Side-chain recognition of RsfS by a helical minibinder

RsfS is a bacterial ribosomal silencing factor that keeps the two ribosomal subunits from joining. The site considered here comprised an aromatic surface flanked by loops and acidic side chains, and the binder was a 90-residue minibinder that faced it with two helices.

Target sequence: MNDTKILIEKIKEGIQEKKGKNIIIADLTSIEDTICKYFVICQGNSPSQVNAIVDSVKEFAREGADSKPTAIDGLRNAEWVAMDYSDVLVHVFLPEVRSFYNLEHLWADAKLTQIPDLD

Starting binder sequence: SLKEIFRLLNKLISKVIRALDEFKNEEDRQKFVIDIQKKFMELIDLGRELREKKKKGEDVEEVEKKIEEKIKEAFKIVKEAKKKIKKENQ

Here is the predicted structure of the unmutated complex.
């Protein structure tokens, strides 16, 4: 069992638990010798929901994958939060902030997979 | 190299997010946002060029150097932002 894949699944579940939307998994594993292997990108409709998603991801990753983030940035404004799980980076955006930066396209060779929204 | 590019991009993004949280002056913050977004747009375009050259089996060295230069330009924008933030805190 791949521990990183378990972590990604738990992150996805944590996002979905708080109704995070537009979940994209960017797969960089085809790129040689990268430390970071995956990005998980999603959105919440308000700073309050962004914070709830972040808290849920922390809980699901801890309980289901025995993983703690090494850093979390962006909590003050809660417009764009990054959670560093070493080989997985999680980004939680407000929708307009996500569209403005277009982050998922910044890594040229990543394979992008969209996870269907539950609701 | 692609490995170095991705390492620099991840470091840049972390610094951008931290700066966004640290601004007290909204006008300075908005100028920073615009300047960084322009760099992200340029990097996305270069990334597309890199992907197309790889599909054709072409040499990517020059595109990779352009990407590294744009990342360094973005780091300079962050460095200038940190100076403005430091003045706000004095």
């Amino acid at each position: 069992m791949n521990d990183t894949k378990i972590l990604i699944e738990k992150i996805k579940e944590g996002i979905q638990e708080k109704k995070g939307k537009n979940i994209i998994i960017a797969d960089l594993t085809s790129i040689e010798d990268t430390i970071c292997k995956y990005f998980v990108i999603c959105q919440g409709n308000s700073p309050s929901q962004v914070n709830a998603i972040v808290d849920s991801v922390k809980e699901f990753a801890r309980e289901g994958a025995d993983s703690k983030p090494t850093a979390i940035d962006g909590l003050r404004n809660a417009e764009w939060v990054a959670m560093d799980y070493s080989d997985v980076l999680v980004h939680v955006f407000l929708p307009e902030v996500r569209s403005f930066y277009n982050l998922e396209h910044l890594w040229a060779d990543a394979k992008l997979t969209q996870i269907p929204d539950l609701d | 190299s692609l490995k170095e590019i991705f390492r620099l991009l991840n470091k840049l993004i972390s610094k951008v997010i931290r700066a966004l949280d640290e601004f007290k002056n909204e006008e300075d913050r908005q100028k920073f946002v615009i300047d960084i977004q322009k760099k992200f747009m340029e990097l996305i375009d270069l990334g597309r060029e890199l992907r197309e050259k790889k599909k054709k089996g072409e040499d990517v060295e020059e595109v990779e150097k352009k990407i590294e230069e744009k990342i360094k330009e973005a780091f300079k924008i962050v460095k200038e932002a940190k100076k403005k933030i430091k003045k706000e805190n004095q």

All structures and binding effects were model predictions, and experiments might show otherwise. Each mutant was compared with the parent sequence, meaning the best design up to that point. Edits always refer to the binder.

The mutant S14R+Q37D was flagged for a predicted loss of affinity. In the first helix, Arg14 traded serine's hydrogen bond to target Asp73 for a salt bridge with target Asp84. In the second, Asp37 gave up glutamine's packing and backbone hydrogen bond at target Phe100. The shorter side chain probably could not reach, and the new salt bridge evidently did not compensate.

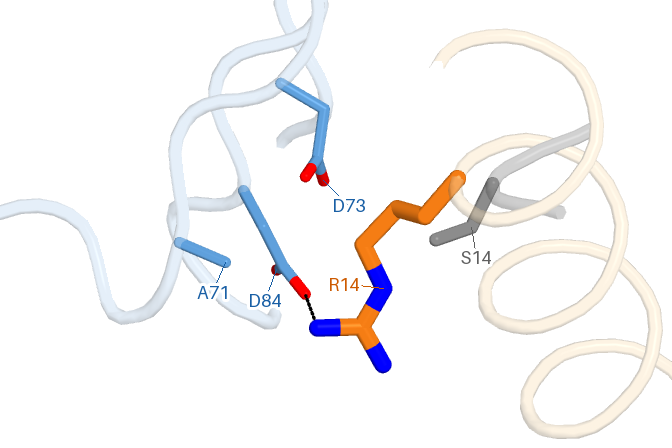
S14R near target Asp73 and Asp84, with the old side chain gray, the new one orange and target residues blue. Only one of the repeated predictions is pictured each time, with dashes for its possible hydrogen bonds; the text goes by what most predictions agree on, which may be fewer bonds.

When the binder carried F6Y+N10Q, its predicted affinity rose. Tyr6, in the first helix, kept phenylalanine's packing against target Ile31 and Trp107, lost that against Leu28 and Thr34, and added hydrogen bonds to the backbone of Ala108 and Asp109. Gln10 retained target Leu89 but left Phe39. The tyrosine hydroxyl was a plausible source of the gain, although neither edit was tested alone. Both entered the parent sequence.

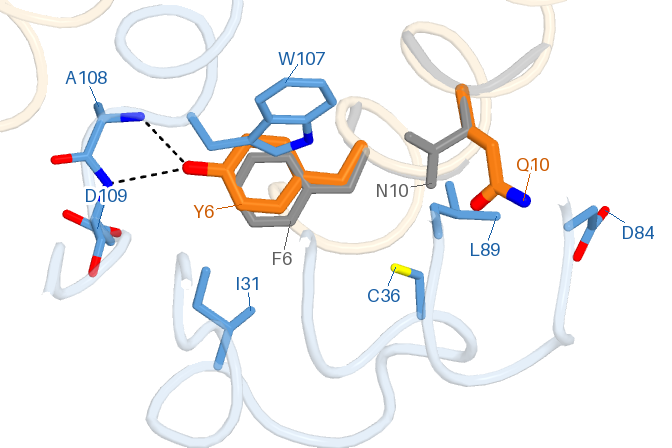
F6Y+N10Q with target Ile31, Leu89, Trp107, Ala108 and Asp109.

The next change, R29K+Q37K, made no appreciable difference to modelled binding. Lys29 preserved the salt bridge to target Glu79, and Lys37 reproduced glutamine's packing and hydrogen bond at target Phe100. Unlike aspartate, lysine offered both length and a hydrogen-bond donor. The parent sequence was retained.

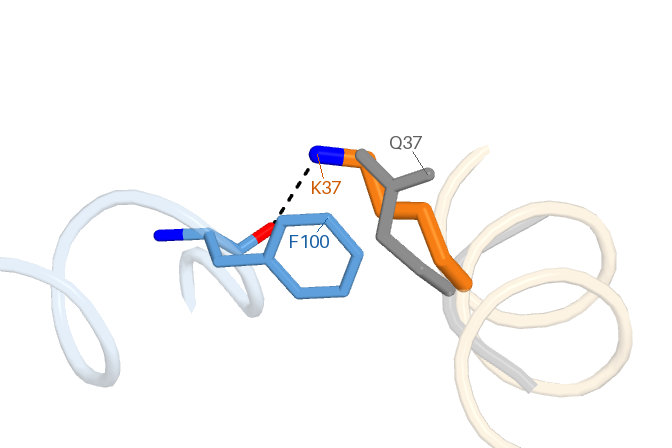
Q37K beside target Phe100.

Under R29P+I44T, predicted binding was far worse. Pro29 forfeited the salt bridge to target Glu79 and may have distorted the second helix. Further along that helix, the smaller, more polar Thr44 only grazed target His105 and Leu106, against which isoleucine had packed.

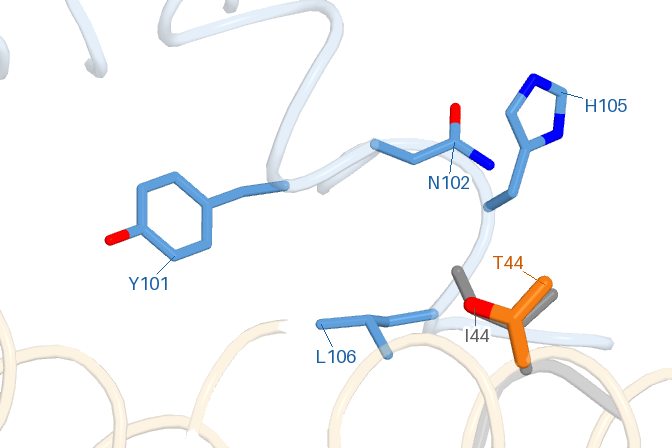
I44T near target Asn102, His105 and Leu106.

Computationally, I17W+R18H compared very unfavorably with the parent sequence. Binder Ile17 had packed against target Asp73 and Trp80, while Arg18 had formed a salt bridge with Asp73. The mutant could not be placed reliably on the target, so its contacts were unknown. Crowding by tryptophan and loss of the positive charge were both possible causes.

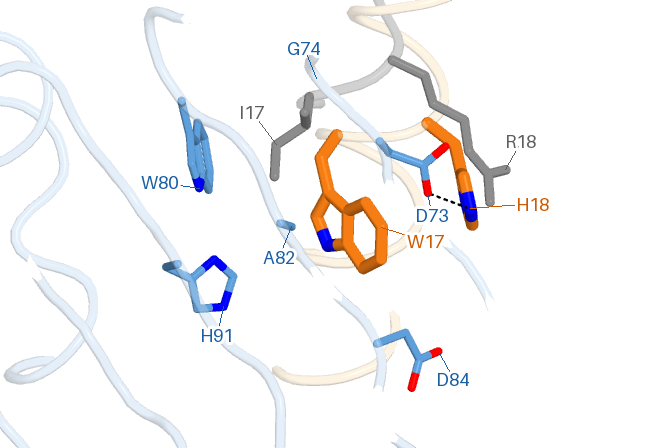
I17W+R18H near target Asp73 and Trp80.

Consider Y6A+D21P, which greatly weakened modelled binding. Ala6 lost tyrosine's hydrogen bonds and most of its packing. Binder Asp21 had hydrogen-bonded to the target loop at Leu75, Arg76 and Asn77, whereas Pro21 kept only packing and a backbone hydrogen bond at Arg76. Both ends of the first helix thus appeared to lose their hold.

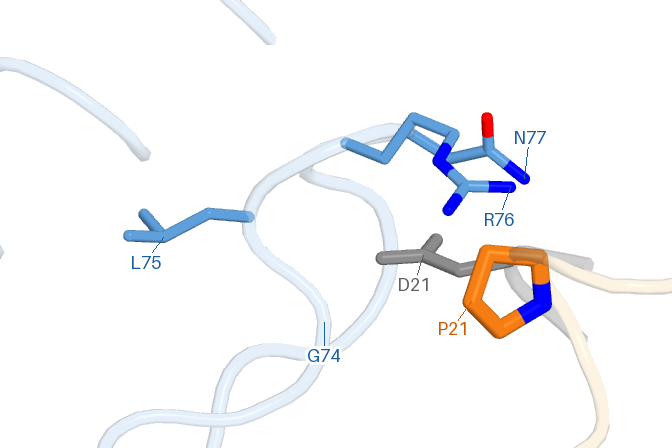
D21P beside target Gly74, Leu75, Arg76 and Asn77.

S14I+G47S was flagged for a predicted gain in affinity. Ile14 surrendered the hydrogen bond to target Asp73 and made only slight contact. In the second helix, where glycine had merely brushed target Ala108, Ser47 hydrogen-bonded to the backbone of His105, Leu106 and Ala108. A small hydroxyl seemed well suited to these exposed peptide groups, though its contribution was not isolated. Both edits were carried forward.

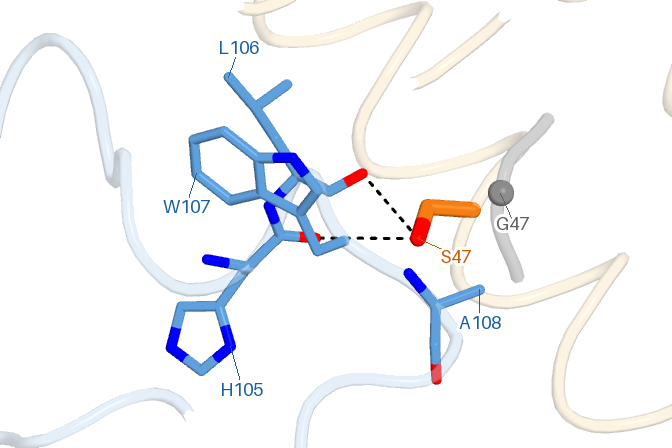
G47S with target His105, Leu106 and Ala108.

With I13M+R18Y in the binder, expected affinity fell. Met13 kept isoleucine's contacts with target Trp80, Leu103 and Trp107 and extended to Phe39 and His91. Tyr18, however, made no lasting contact in place of the salt bridge to target Asp73. The broader packing apparently did not offset the lost charge pair.

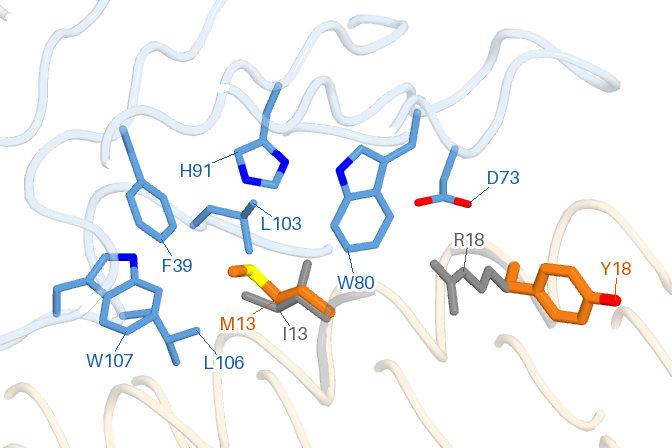
I13M+R18Y among target Phe39, Asp73, Trp80, His91 and Trp107.

The change L20F+D21W brought a steep decline in computed binding. Phe20 still packed against target Trp80 but lacked leucine's backbone hydrogen bond to Asn77. Trp21 lay against target Asp73 and Gly74 with none of aspartate's hydrogen bonds. Aromatic bulk appeared to be a poor substitute for a compact acceptor at this loop.

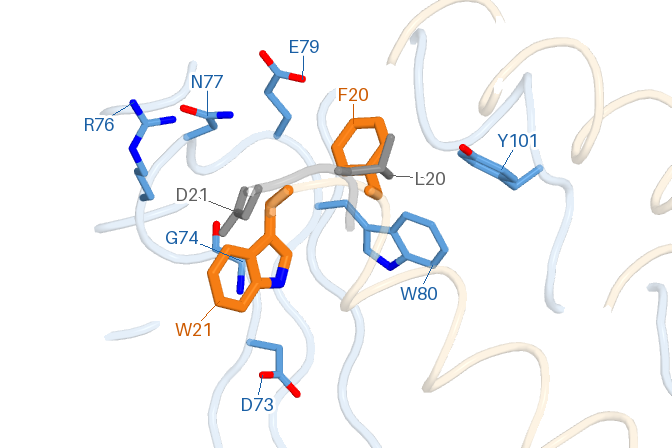
L20F+D21W near target Asp73, Gly74, Asn77 and Trp80.

Under F40W+K54N, predicted binding was essentially unaffected. Trp40 covered the same target residues as phenylalanine, Trp80, Tyr101 and Leu106, and added a hydrogen bond to the Tyr101 backbone. Asn54 lost the salt bridge to target Asp109. The effects may have cancelled, or both may have been small. Neither edit was kept.

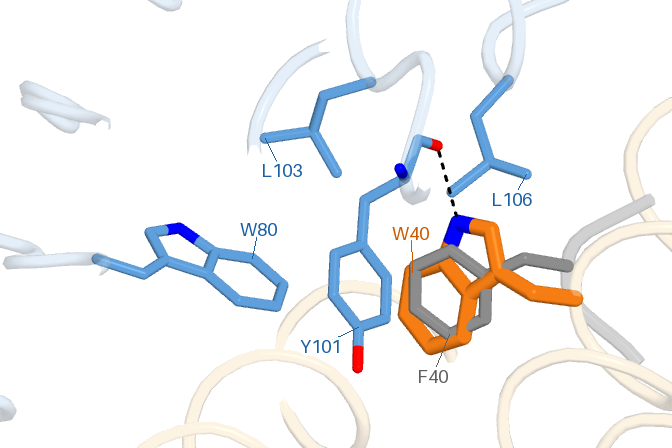
F40W against target Trp80, Tyr101 and Leu106.

In the calculations, I36W+R51T bound less favorably than the parent sequence. Trp36 added a hydrogen bond to the existing packing against target Tyr101, but Thr51 lost arginine's packing and backbone hydrogen bond at target Ala108. Neighboring binder Leu50 also left Ala108, suggesting that this end of the second helix had loosened.

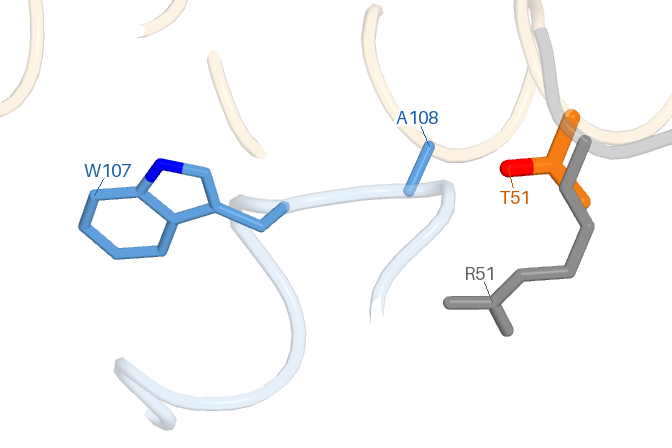
R51T near target Trp107 and Ala108.

The pair S1G+Q30E tended to leave modelled binding alone. Neither the binder's first residue nor position 30 in the second helix made sustained contact with the target, before or after editing, which probably explained the indifference. The parent sequence stood.

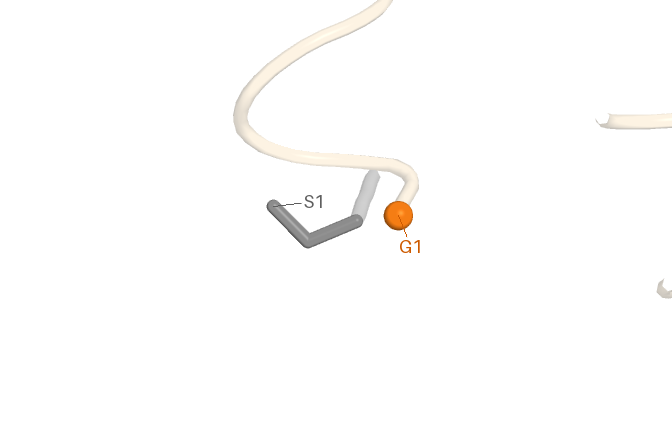
S1G, with no target residue near enough to be drawn.

Y6H+S47V was flagged for a predicted loss of affinity. His6 still packed against target Ile31 and Trp107, and Val47 packed against target Leu106 and Ala108, but both positions lost their hydrogen bonds to the target backbone. Removing the two hydroxyls together suggested that packing alone served this loop less well.

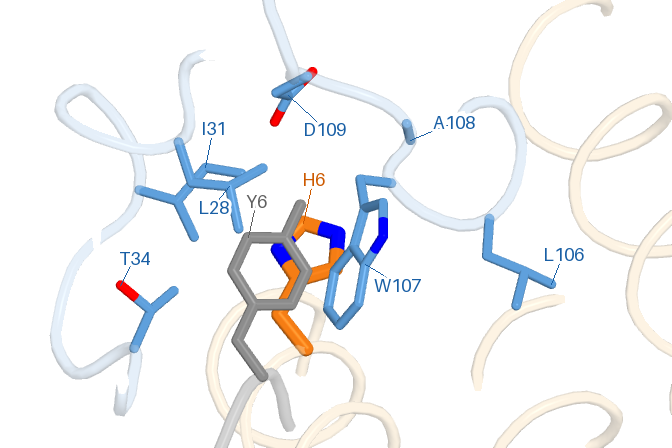
Y6H with target Ile31, Trp107, Ala108 and Asp109.

Once the binder carried V33G+K55E, its computed affinity rose. Gly33 gave up most of valine's contact with target Phe100, and position 55 stayed clear of the target. These contacts did not explain the gain. Elsewhere, binder Val16 gained packing against target Trp80, and binder Leu20 against Tyr101, so the smaller residue may have let the helices settle differently. Both edits joined the parent sequence.

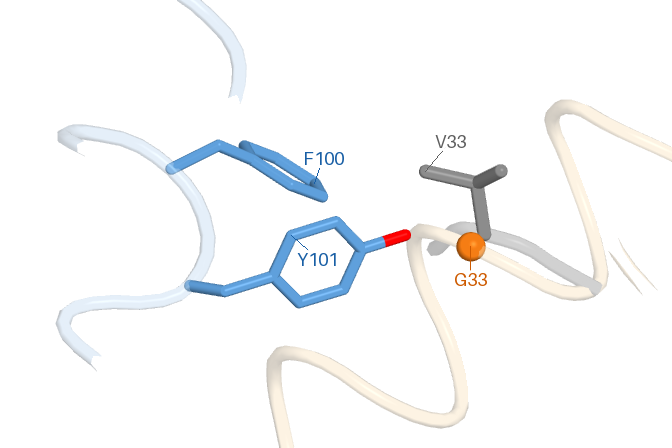
V33G near target Phe100 and Tyr101.

The change K3Q+K54A left predicted binding about the same. Gln3 shifted lysine's backbone hydrogen bond from target Asp33 to Glu32 and packed against Ile31. Ala54 abandoned target Asp109, making this a second mutant in which that salt bridge seemed dispensable. The edits were not adopted.

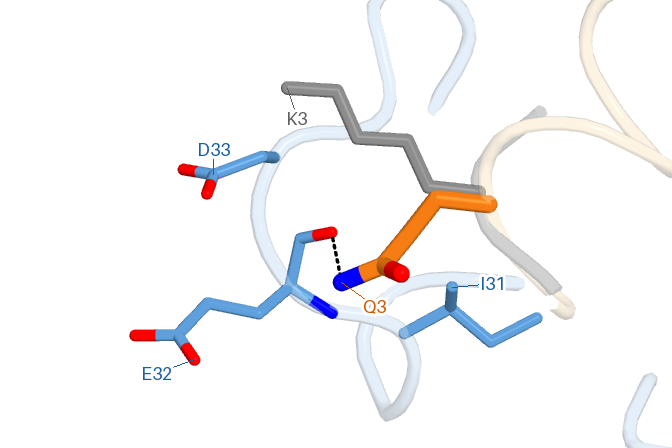
K3Q beside target Ile31, Glu32 and Asp33.

Under D21F+K54N, modelled binding was much worse. Phe21 packed against target Asn77, Glu79 and Trp80 but could not replace aspartate's hydrogen bonds, and Asn54 again lost the salt bridge to target Asp109. Because K54N had been tolerated earlier, albeit with a different partner edit, position 21 was the likelier cause.

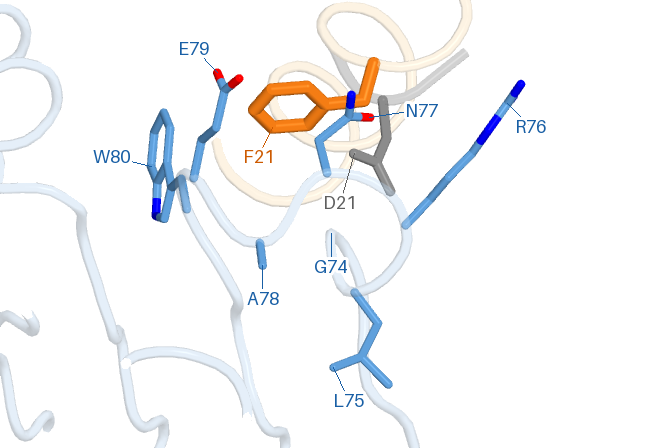
D21F near target Arg76, Asn77, Glu79 and Trp80.

Computationally, Y6V+D21H compared unfavorably with the parent sequence. Val6 retained only the packing against target Trp107. His21 hydrogen-bonded to the target Gly74 backbone and kept a backbone link to Arg76, but lost the bonds to Leu75 and Asn77. Even a polar replacement seemed unable to reproduce aspartate's network, although the loss of tyrosine could also have accounted for the decline.

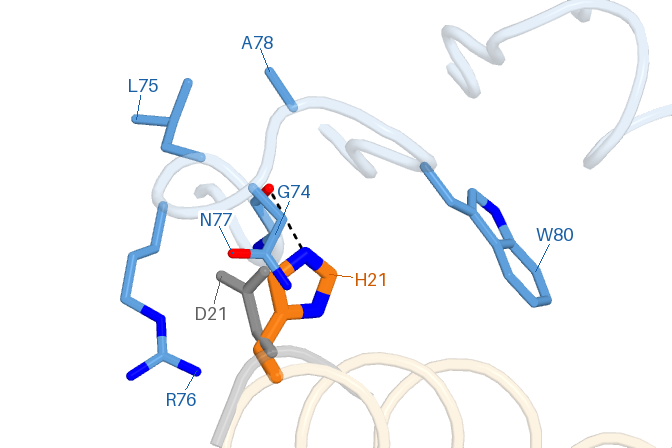
D21H with target Gly74, Leu75, Arg76 and Asn77.

Consider D21T+G33I, which weakened predicted binding. Thr21 packed against target Gly74 and Asn77 but hydrogen-bonded only through its backbone, to Arg76. Ile33 restored contact with target Phe100, while the packing that binder Val16 and Leu20 had gained alongside Gly33 disappeared. This fitted a preference for little bulk at position 33 without proving it.

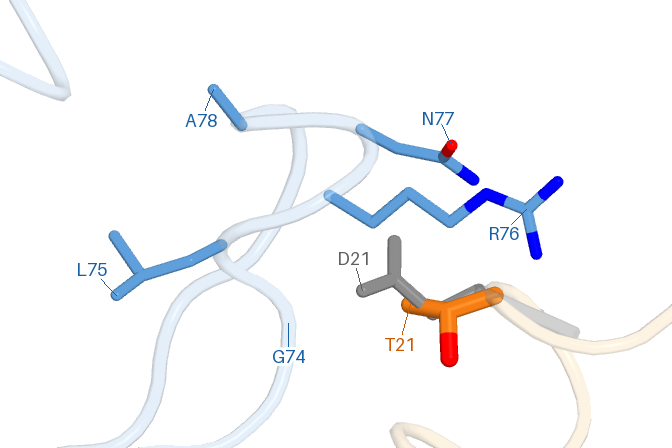
D21T beside target Gly74, Arg76 and Asn77.

R18L+L20F was flagged for a large predicted loss of affinity. Leu18 still touched target Asp73 but had no charge to pair with it. Phe20 lost leucine's backbone hydrogen bond to target Asn77 and its packing against Trp80 and Tyr101. As in the earlier mutant containing it, the larger ring may have fitted poorly beside the loop.

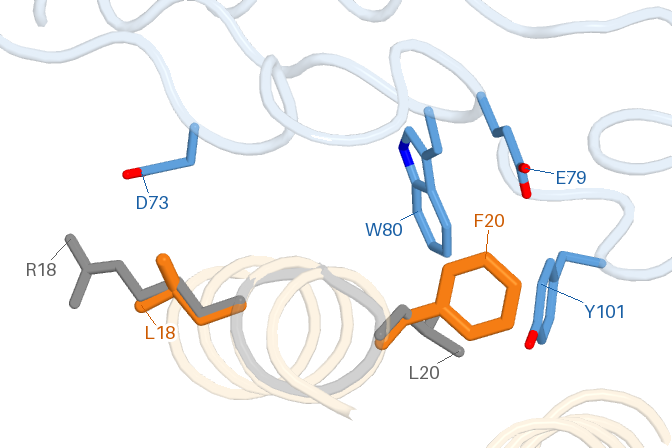
R18L+L20F near target Asp73, Glu79, Trp80 and Tyr101.

The best design overall therefore carried F6Y+N10Q+S14I+V33G+G47S+K55E. Its interface was modelled with confidence, and it was predicted to bind far better than the starting binder.

Final binder sequence: SLKEIYRLLQKLIIKVIRALDEFKNEEDRQKFGIDIQKKFMELIDLSRELREKKEKGEDVEEVEKKIEEKIKEAFKIVKEAKKKIKKENQ

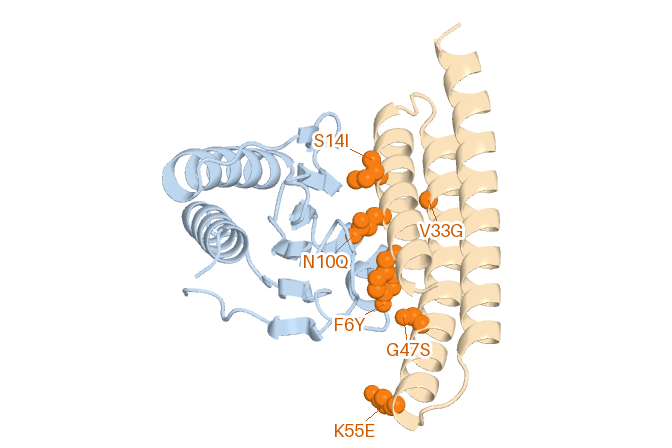
The final complex, with the target pale blue, the binder pale orange and side chains that differ from the start as orange spheres.

Taken together, the predictions favored a hydrophobic center held between polar anchors, with the caveat that every edit was tested in a pair. Binder Ile13, Ile17, Leu20, Phe40 and Ile44 covered the target surface around Trp80, Tyr101, Leu106 and Trp107. On one side, the binder's Asp21 accepted hydrogen bonds from the target's Leu75 to Asn77 loop, and its Arg18 paired with target Asp73. Every mutant that replaced either fared worse. On the other side, the predictions favored hydroxyl groups, from binder Tyr6 and Ser47, directed at the target backbone around Ala108.

The predictions also favored a long hydrogen-bond donor at binder position 37, a positive charge at 29 and perhaps minimal bulk at 33, while positions 1, 3, 30 and 54 appeared permissive. They argued against aromatic residues at 17, 20 and 21, prolines in the contacting helices, and shorter side chains at 6, 44 and 51. Added packing did not rescue mutants that had lost a polar anchor.